# Side-chain edits in a minibinder against a Roadblock/LAMTOR2 domain protein

The site on this Plasmodiophoridae Roadblock/LAMTOR2 domain-containing protein poses a mixed chemical problem. A binder must cover a hydrophobic surface between helices and a sheet, pair with an exposed strand edge, and accommodate charged residues around the rim. The effects on binding described here are estimated from structural models and have not been tested experimentally.

Target sequence: MWCCRRPAGLSAQVSRQIQAKLREIETVFPRTVVSCIVTQTGELIAQQVKPDQERVDDLVLPIAQLKRAAEQFGSTLNQSSCPVVHLRGNRVMFSCYELGDHLLAFYTDMSGVDLMTYDTADADSRMGFIIADLRLLFQNLSI

Starting 64-residue binder: SRRVKIPLDANDDFPELEGDPALAQFAYAALVVANYLFRRDRERAGERQRFLVEVDLDAVEAAQ

A model of the two together, with the target as the first chain:
Amino acid sequence: MWCCRRPAGLSAQVSRQIQAKLREIETVFPRTVVSCIVTQTGELIAQQVKPDQERVDDLVLPIAQLKRAAEQFGSTLNQSSCPVVHLRGNRVMFSCYELGDHLLAFYTDMSGVDLMTYDTADADSRMGFIIADLRLLFQNLSI
Amino acid sequence: SRRVKIPLDANDDFPELEGDPALAQFAYAALVVANYLFRRDRERAGERQRFLVEVDLDAVEAAQ
Repeated sequence: MWCCRRPAGLSAQVSRQIQAKLREIETVFPRTVVSCIVTQTGELIAQQVKPDQERVDDLVLPIAQLKRAAEQFGSTLNQSSCPVVHLRGNRVMFSCYELGDHLLAFYTDMSGVDLMTYDTADADSRMGFIIADLRLLFQNLSI
Repeated sequence: SRRVKIPLDANDDFPELEGDPALAQFAYAALVVANYLFRRDRERAGERQRFLVEVDLDAVEAAQ
């Protein structure tokens, strides 16, 4: 069972819809361990953590800084809109996507998968549908 | 779509990035996140861990 923290100002129904969409990430990246939605100023909007896993509160600012650094780097290449970042370690992958003015970030235990050859281009296309659904939920909340 | 791949070392060693301060700042920010997220796996493995950092500059635009 996911351990959920609801931010202030969200209805229980909307929070459940967000949590359901966060769980859908596992259809793209198997064994997602932690997922979160954060503001660019480092505020945690939503989080799902599997039981017995570390929370991501201390990572929120580093994640926001990573995304801004990726945008600045991309701008030097004249292609800075909507960058996606993947960090491929030996057994785990971390991914960060833009979600309107917010950031969607998660990490996945990829044990048993050849992480260096995992097709992130296909994964990014499939994540596009999850991100679009999340954008609609946030548009209805004006956040 | 343009993908940039940057191999990094978990011990804060990274490829020579001369003449590209924005790339160096991005690589450093990525290492901060990687060290935080993967610390447990690195400590358990007791081995030098390499990271592949990948940026896809256009991957999500089509979904908007």

Each mutant is made from, and compared with, the best design so far, called the reference. Residues belong to the binder unless marked as the target's.

## L23F+D41M+D56S+L57I

Helix residues L23 and D41 touch target F73 and graze target R91 and V92, respectively. D56 pairs with the backbone of target V84, near target D124, and loop residue L57 contacts target L77, Q79 and P83. The combination is predicted to be neutral and is not kept. F23 and S56 preserve the old packing and pairing, M41 reaches target V92, and I57 holds only target Q79. Removing the like-charge pair at 56 may offset that thinner packing.

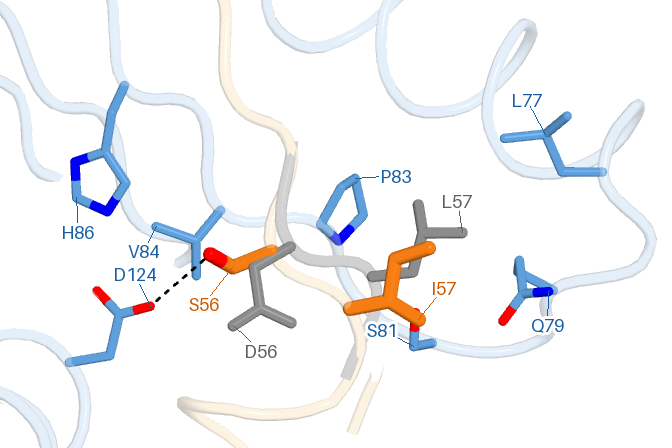
L57I and D56S near target Q79, P83, V84 and D124, with old side chains gray, new ones orange and target residues blue. These views use one predicted model apiece and draw its polar contacts as dashes; some don't hold up in repeat predictions, and the text doesn't count them.

## L37F+E61S

In the helix, L37 lies against target L59, F94 and Y107, while loop residue E61 brushes target S81. No change in binding is expected, and the reference stands. S61 makes no lasting contact. F37 retains target F94 and Y107, suggesting room for a nonpolar ring.

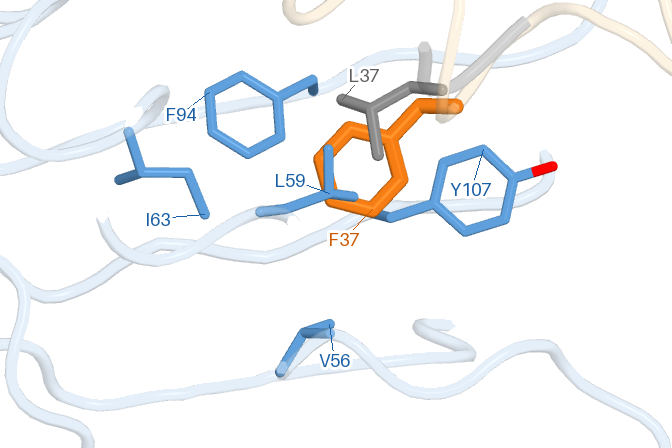
L37F with target L59, F94 and Y107.

## V33Y+F38L

Both positions are helical: V33 sits among target P62, L66, L87 and F94, and F38 covers target V92. The result is a predicted loss, so neither edit is kept. The mutant cannot be placed reliably on the target. Tyrosine may crowd the hollow that valine fills, although F38L could contribute.

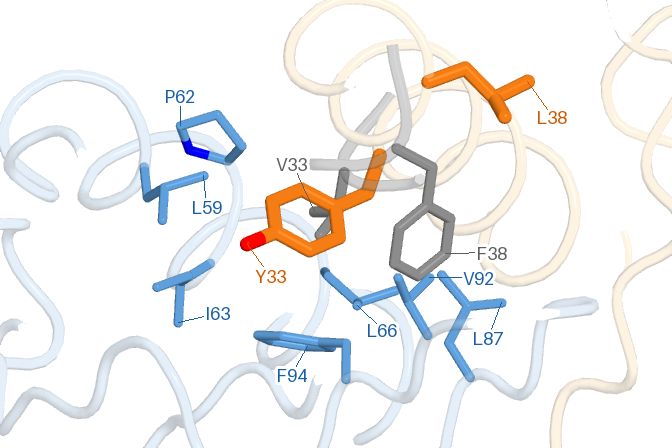
V33Y and F38L with target P62, L66, L87, V92 and F94.

## R3H+L37N

R3, on the first strand, hydrogen-bonds to target T120 and forms a salt bridge with target D124. L37 occupies the patch around target F94. This pair is expected to hurt and is dropped. H3 only skims target T120, and N37 loses target Y107. A polar amide probably suits this nonpolar patch poorly, though the lost salt bridge may also matter.

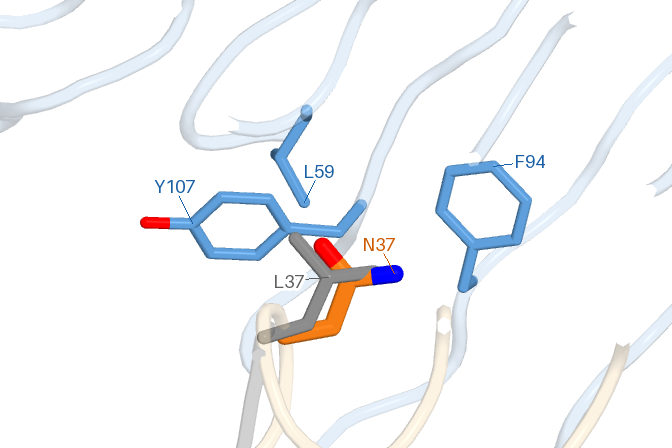
L37N with target L59, F94 and Y107.

## F26V+Q49K

From the helix, F26 spans target L66, A69, A70, F73 and V85. Loop residue Q49 touches target N90. The edits are predicted to be neutral, leaving the reference in place. V26 retains only target A69 and F73, and K49 loses contact. New salt bridges, from R40 to target E54 and from E47 to target R91, may compensate.

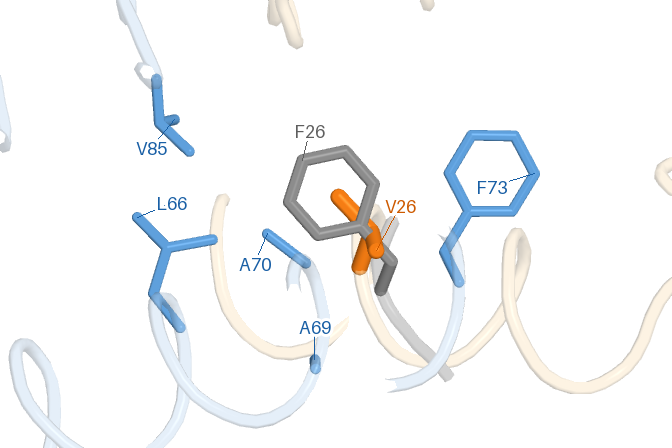
F26V with target L66, A69, A70, F73 and V85.

## L23M+A30V+L52M+E54G

L23 contacts target F73, and A30 grazes target L66 and L87. On the second strand, L52 and E54 pair with the backbones of target R88 and H86, and E54 also forms a salt bridge with target R88. The mutant is predicted to be deleterious and is set aside. M23 keeps its contact and V30 meets target L87, but the pose shifts and both pairings disappear. Flexible glycine plausibly loosens the strand.

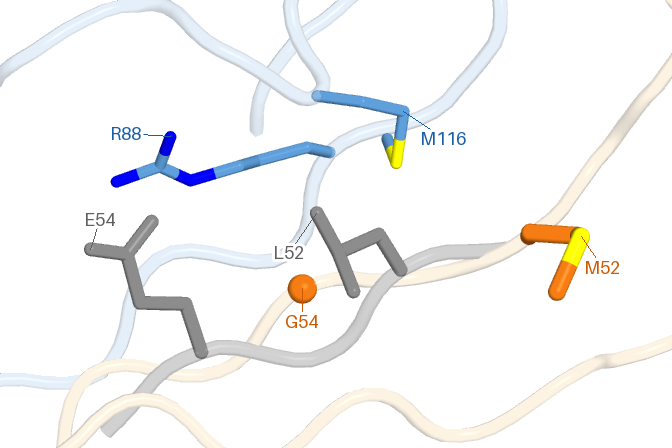
E54G and L52M near target R88 and M116, with the old binder laid onto the new pose.

## A29R+L57F

Helix residue A29 touches target L66, and L57 rests on target L77, Q79 and P83. A predicted gain makes this mutant the reference. R29 hydrogen-bonds to target Q65 and lies along target L66 and A69. F57 contacts target G74, Q79 and P83, and its backbone bonds to target S81. Either larger side chain may fill the interface better. R3 loses its contacts, so they appear dispensable.

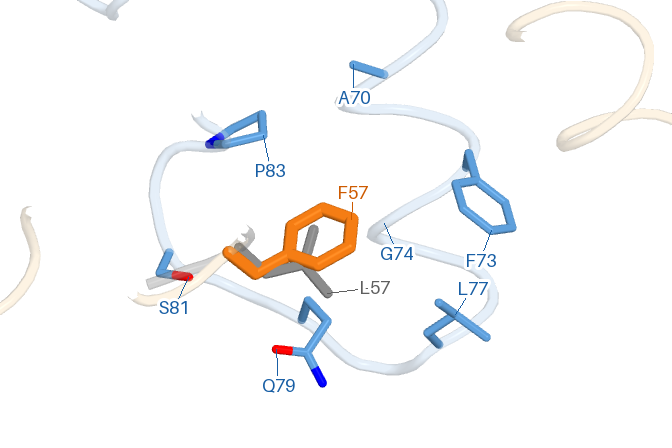
L57F with target G74, L77, Q79, S81 and P83.

## L37V+D41T

L37 contacts target L59, F94 and Y107, whereas D41 now has no stable partner. Binding is expected to stay about the same, and the edits are not retained. V37 loses target F94, but T41 reaches target V92 and Y107 and makes a backbone hydrogen bond to target R91. These changes may cancel.

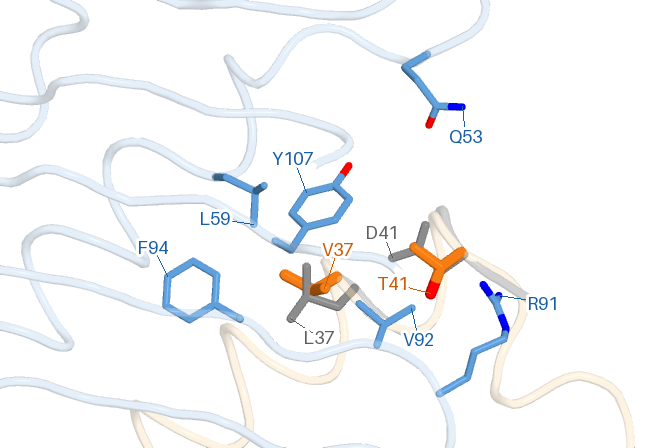
L37V and D41T with target L59, R91, V92, F94 and Y107.

## Y36P+E54I

Y36 lies in the helix against target L59 and P62. E54 pairs with target H86 and forms a salt bridge with target R88. This mutant is predicted to be neutral and is not adopted. P36 retains target L59, despite proline's tendency to disrupt helices. I54, well suited to strands, preserves the pairing and leans on target R88, so the salt bridge seems optional.

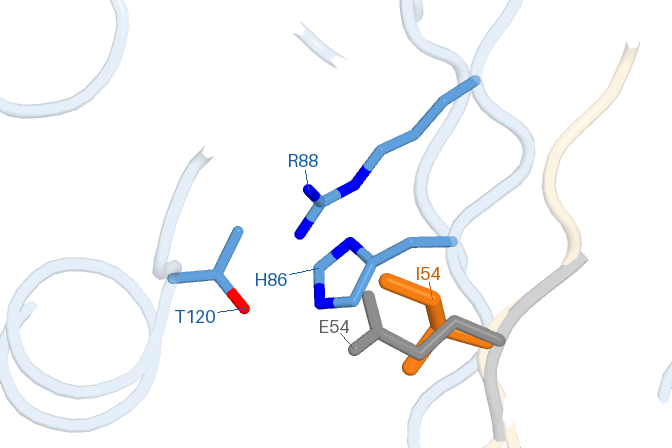
E54I with target H86, R88 and T120.

## D20N+Y36E+D41T+V55A

Loop residue D20 grazes target F73, Y36 covers target L59 and P62, D41 is unengaged, and strand residue V55 touches target F73 and P83. Together the edits are predicted to be beneficial, and all enter the reference. N20 remains peripheral, A55 keeps target P83, and T41 settles on target V92. E36 touches target L59 but approaches the like charges of target E54 and D58. The contacts offer no clear explanation, since D41T also appears in a neutral mutant.

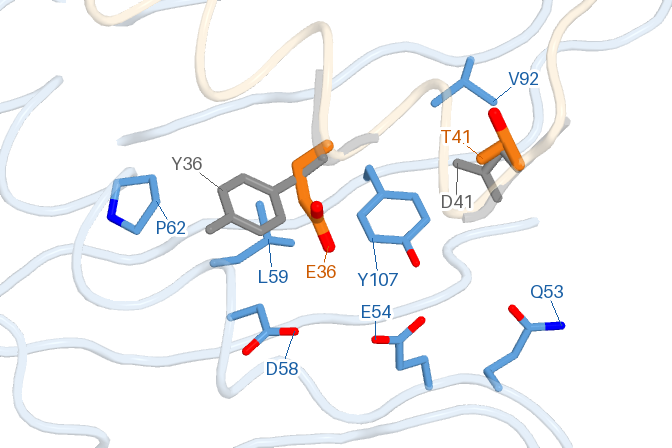
Y36E and D41T with target E54, D58, L59, P62 and V92.

## N20D+R29L

N20 skims target F73, while R29 bonds to target Q65 and contacts target L66 and A69. The predicted effect is negligible, so the reference is unchanged. D20 stays peripheral, and L29 rests on target Q65 and L66. Packing apparently suffices at 29 without the hydrogen bond.

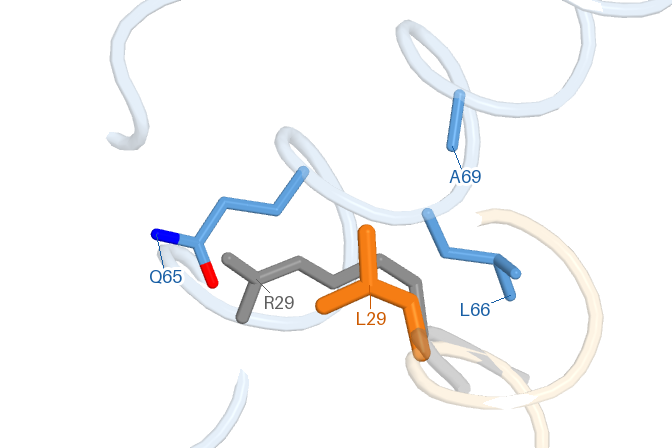
R29L with target Q65, L66 and A69.

## F26A+L37Y

F26 covers the surface around target L66 and F73, and L37 meets target F94 and Y107. A large predicted loss rules out this pair. No reliable pose emerges. Given that V26 and F37 are tolerated in other mutants, alanine may be too small, the tyrosine hydroxyl may be hard to bury, or both.

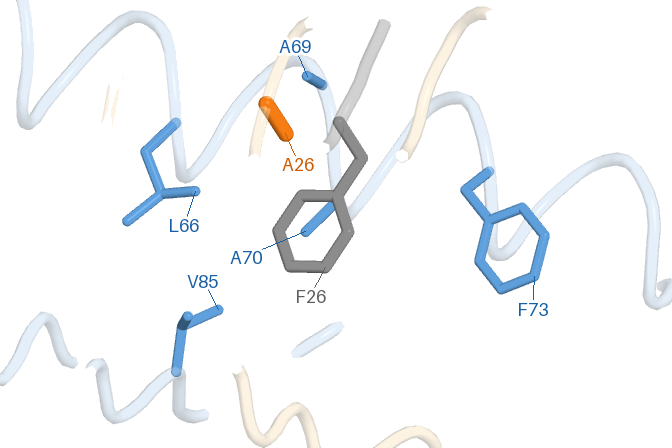
F26A with target L66, A69, A70, F73 and V85.

## Q25L+L37N

Helix residue Q25 brushes target A69, and L37 contacts target F94 and Y107. These edits are expected to hurt and are discarded. L25 rests on target A69, while N37 trades target F94 for target V92. Both mutants carrying N37 show a predicted loss, which suggests that this position needs a nonpolar side chain.

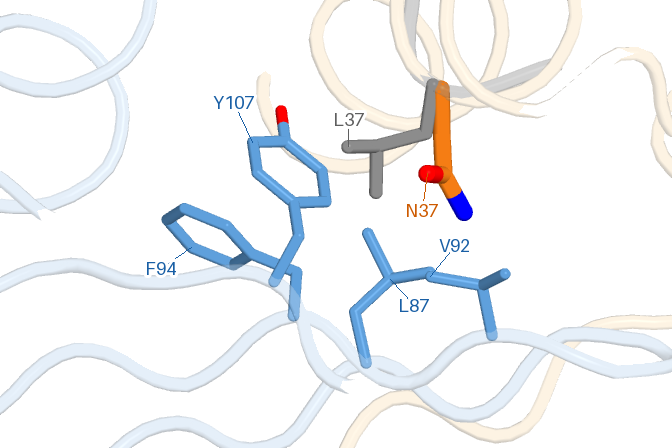
L37N with target L87, V92, F94 and Y107.

## E43D+F57V

Loop residue E43 grazes target N90, R91 and V92. F57 lies on target G74, Q79 and P83. The pair is predicted to be deleterious, and the reference holds. D43 stays marginal, V57 scarcely reaches the target, and nearby A55 and A59 lose their packing. Valine is probably too short to anchor this loop.

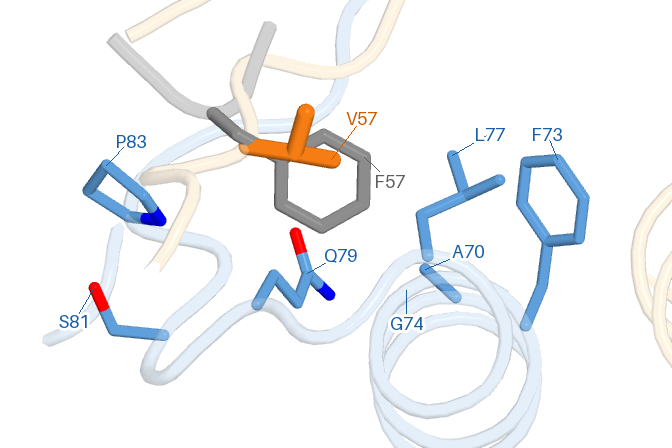
F57V with target G74, Q79, S81 and P83.

## A22F+L23Q

A22 and L23, early in the helix, both touch target F73. Little change is predicted, and neither edit is carried forward. Q23 keeps the contact, and F22 extends to target Q72 and T76. This edge may be too exposed for extra coverage to matter much.

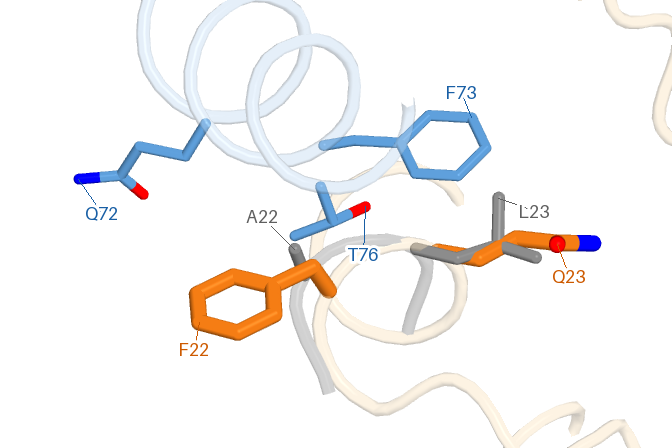
A22F and L23Q with target Q72, F73 and T76.

## A22Y+A30Y+R50H+V60W

A22 touches target F73, and A30 grazes target L66 and L87. Strand residue R50 skims target R88 to N90, and loop residue V60 contacts target S81 and P83. The set is expected to hurt severely and is rejected. H50 remains marginal, but Y22 adds target Q72 and T76, Y30 presses on target L66 and L87, and W60 hydrogen-bonds to target C82 and E98. Meanwhile V33 loses target L87. The added bulk may displace existing packing, though no single edit can be blamed.

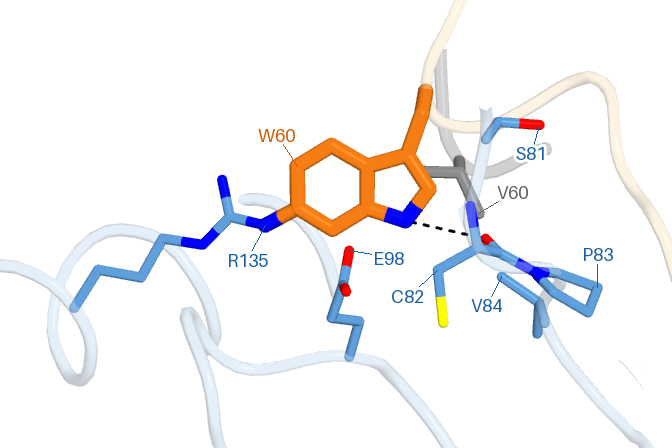
V60W with target S81, C82, P83 and E98.

## A34M+R42G

Helix residue A34 contacts target L87, and loop residue R42 has no lasting partner. The mutant is expected to help and becomes the reference. M34 stays on target L87, which A30 now also touches, and L37 adds target L59 and V92. G42 makes no contact. Methionine may improve the nonpolar fit, or glycine may ease the turn after the helix.

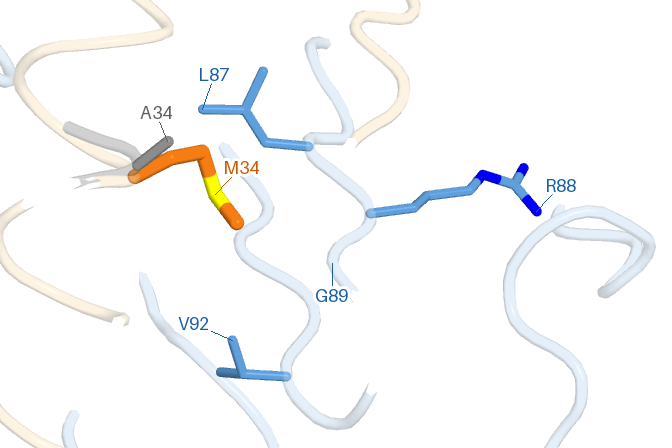
A34M with target L87, R88, G89 and V92.

## Y28R+E54D

Y28, in the helix, makes no stable target contact. E54 pairs with target H86 and forms a salt bridge with target R88. The outcome is a predicted gain, and both edits are kept. R28 is likewise unengaged, and D54 preserves the same interactions. R3 regains its bond to target T120 but, like K5, approaches the positive charge of target R88. The contacts leave the gain largely unexplained.

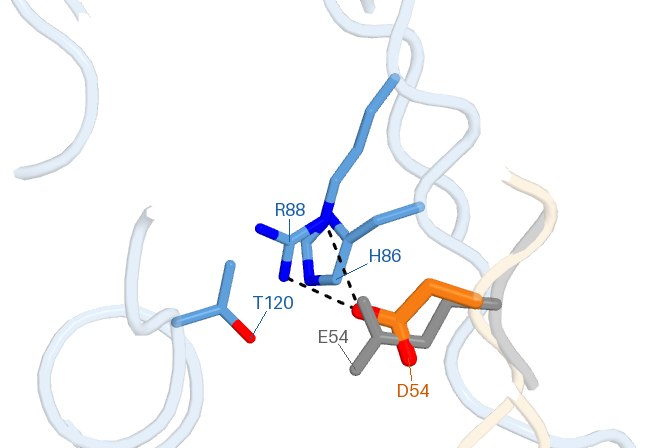
E54D with target H86, R88 and T120.

## What the target favors

The best design carries D20N+Y28R+A29R+A34M+Y36E+D41T+R42G+E54D+V55A+L57F. It shows a large predicted gain over the start, with a confidently modeled interface.

Final sequence: SRRVKIPLDANDDFPELEGNPALAQFARRALVVMNELFRRTGERAGERQRFLVDADFDAVEAAQ

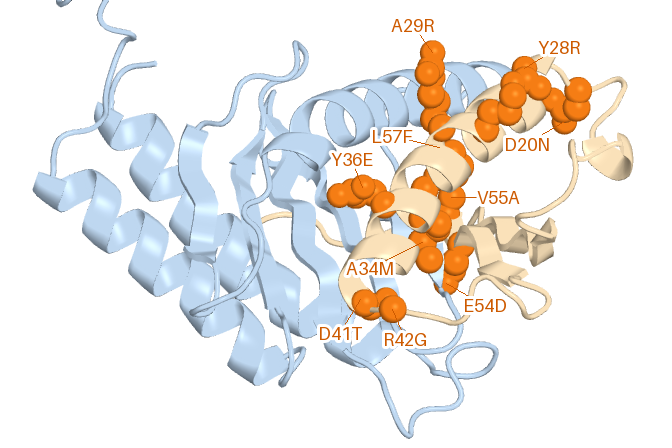
The final complex, with the target pale blue, the binder pale orange and side chains that differ from the start as orange spheres.

Because edits come in groups, individual preferences are inferred. The predictions favor a nonpolar helix face over target L66, F73, L87 and F94: phenylalanine or valine at 26, valine at 33, methionine at 34, and leucine, valine or phenylalanine at 37. Arginine or leucine at 29 covers target Q65 and L66, and phenylalanine at 57 suits the surface by target G74 and Q79.

Positions 52, 54 and 56 need to maintain backbone pairing with target R88, H86 and V84. Aspartate at 54 is part of the best design, although the charge appears optional. Positions 20, 22, 23 and 36 seem permissive.

The predictions argue against asparagine at 37, glycine at 54, valine at 57, tyrosine at 30 or 33, and alanine at 26 combined with tyrosine at 37. They favor side chains that fit the hydrophobic surface while preserving the strand pairing, and additional contacts alone do not ensure a predicted gain.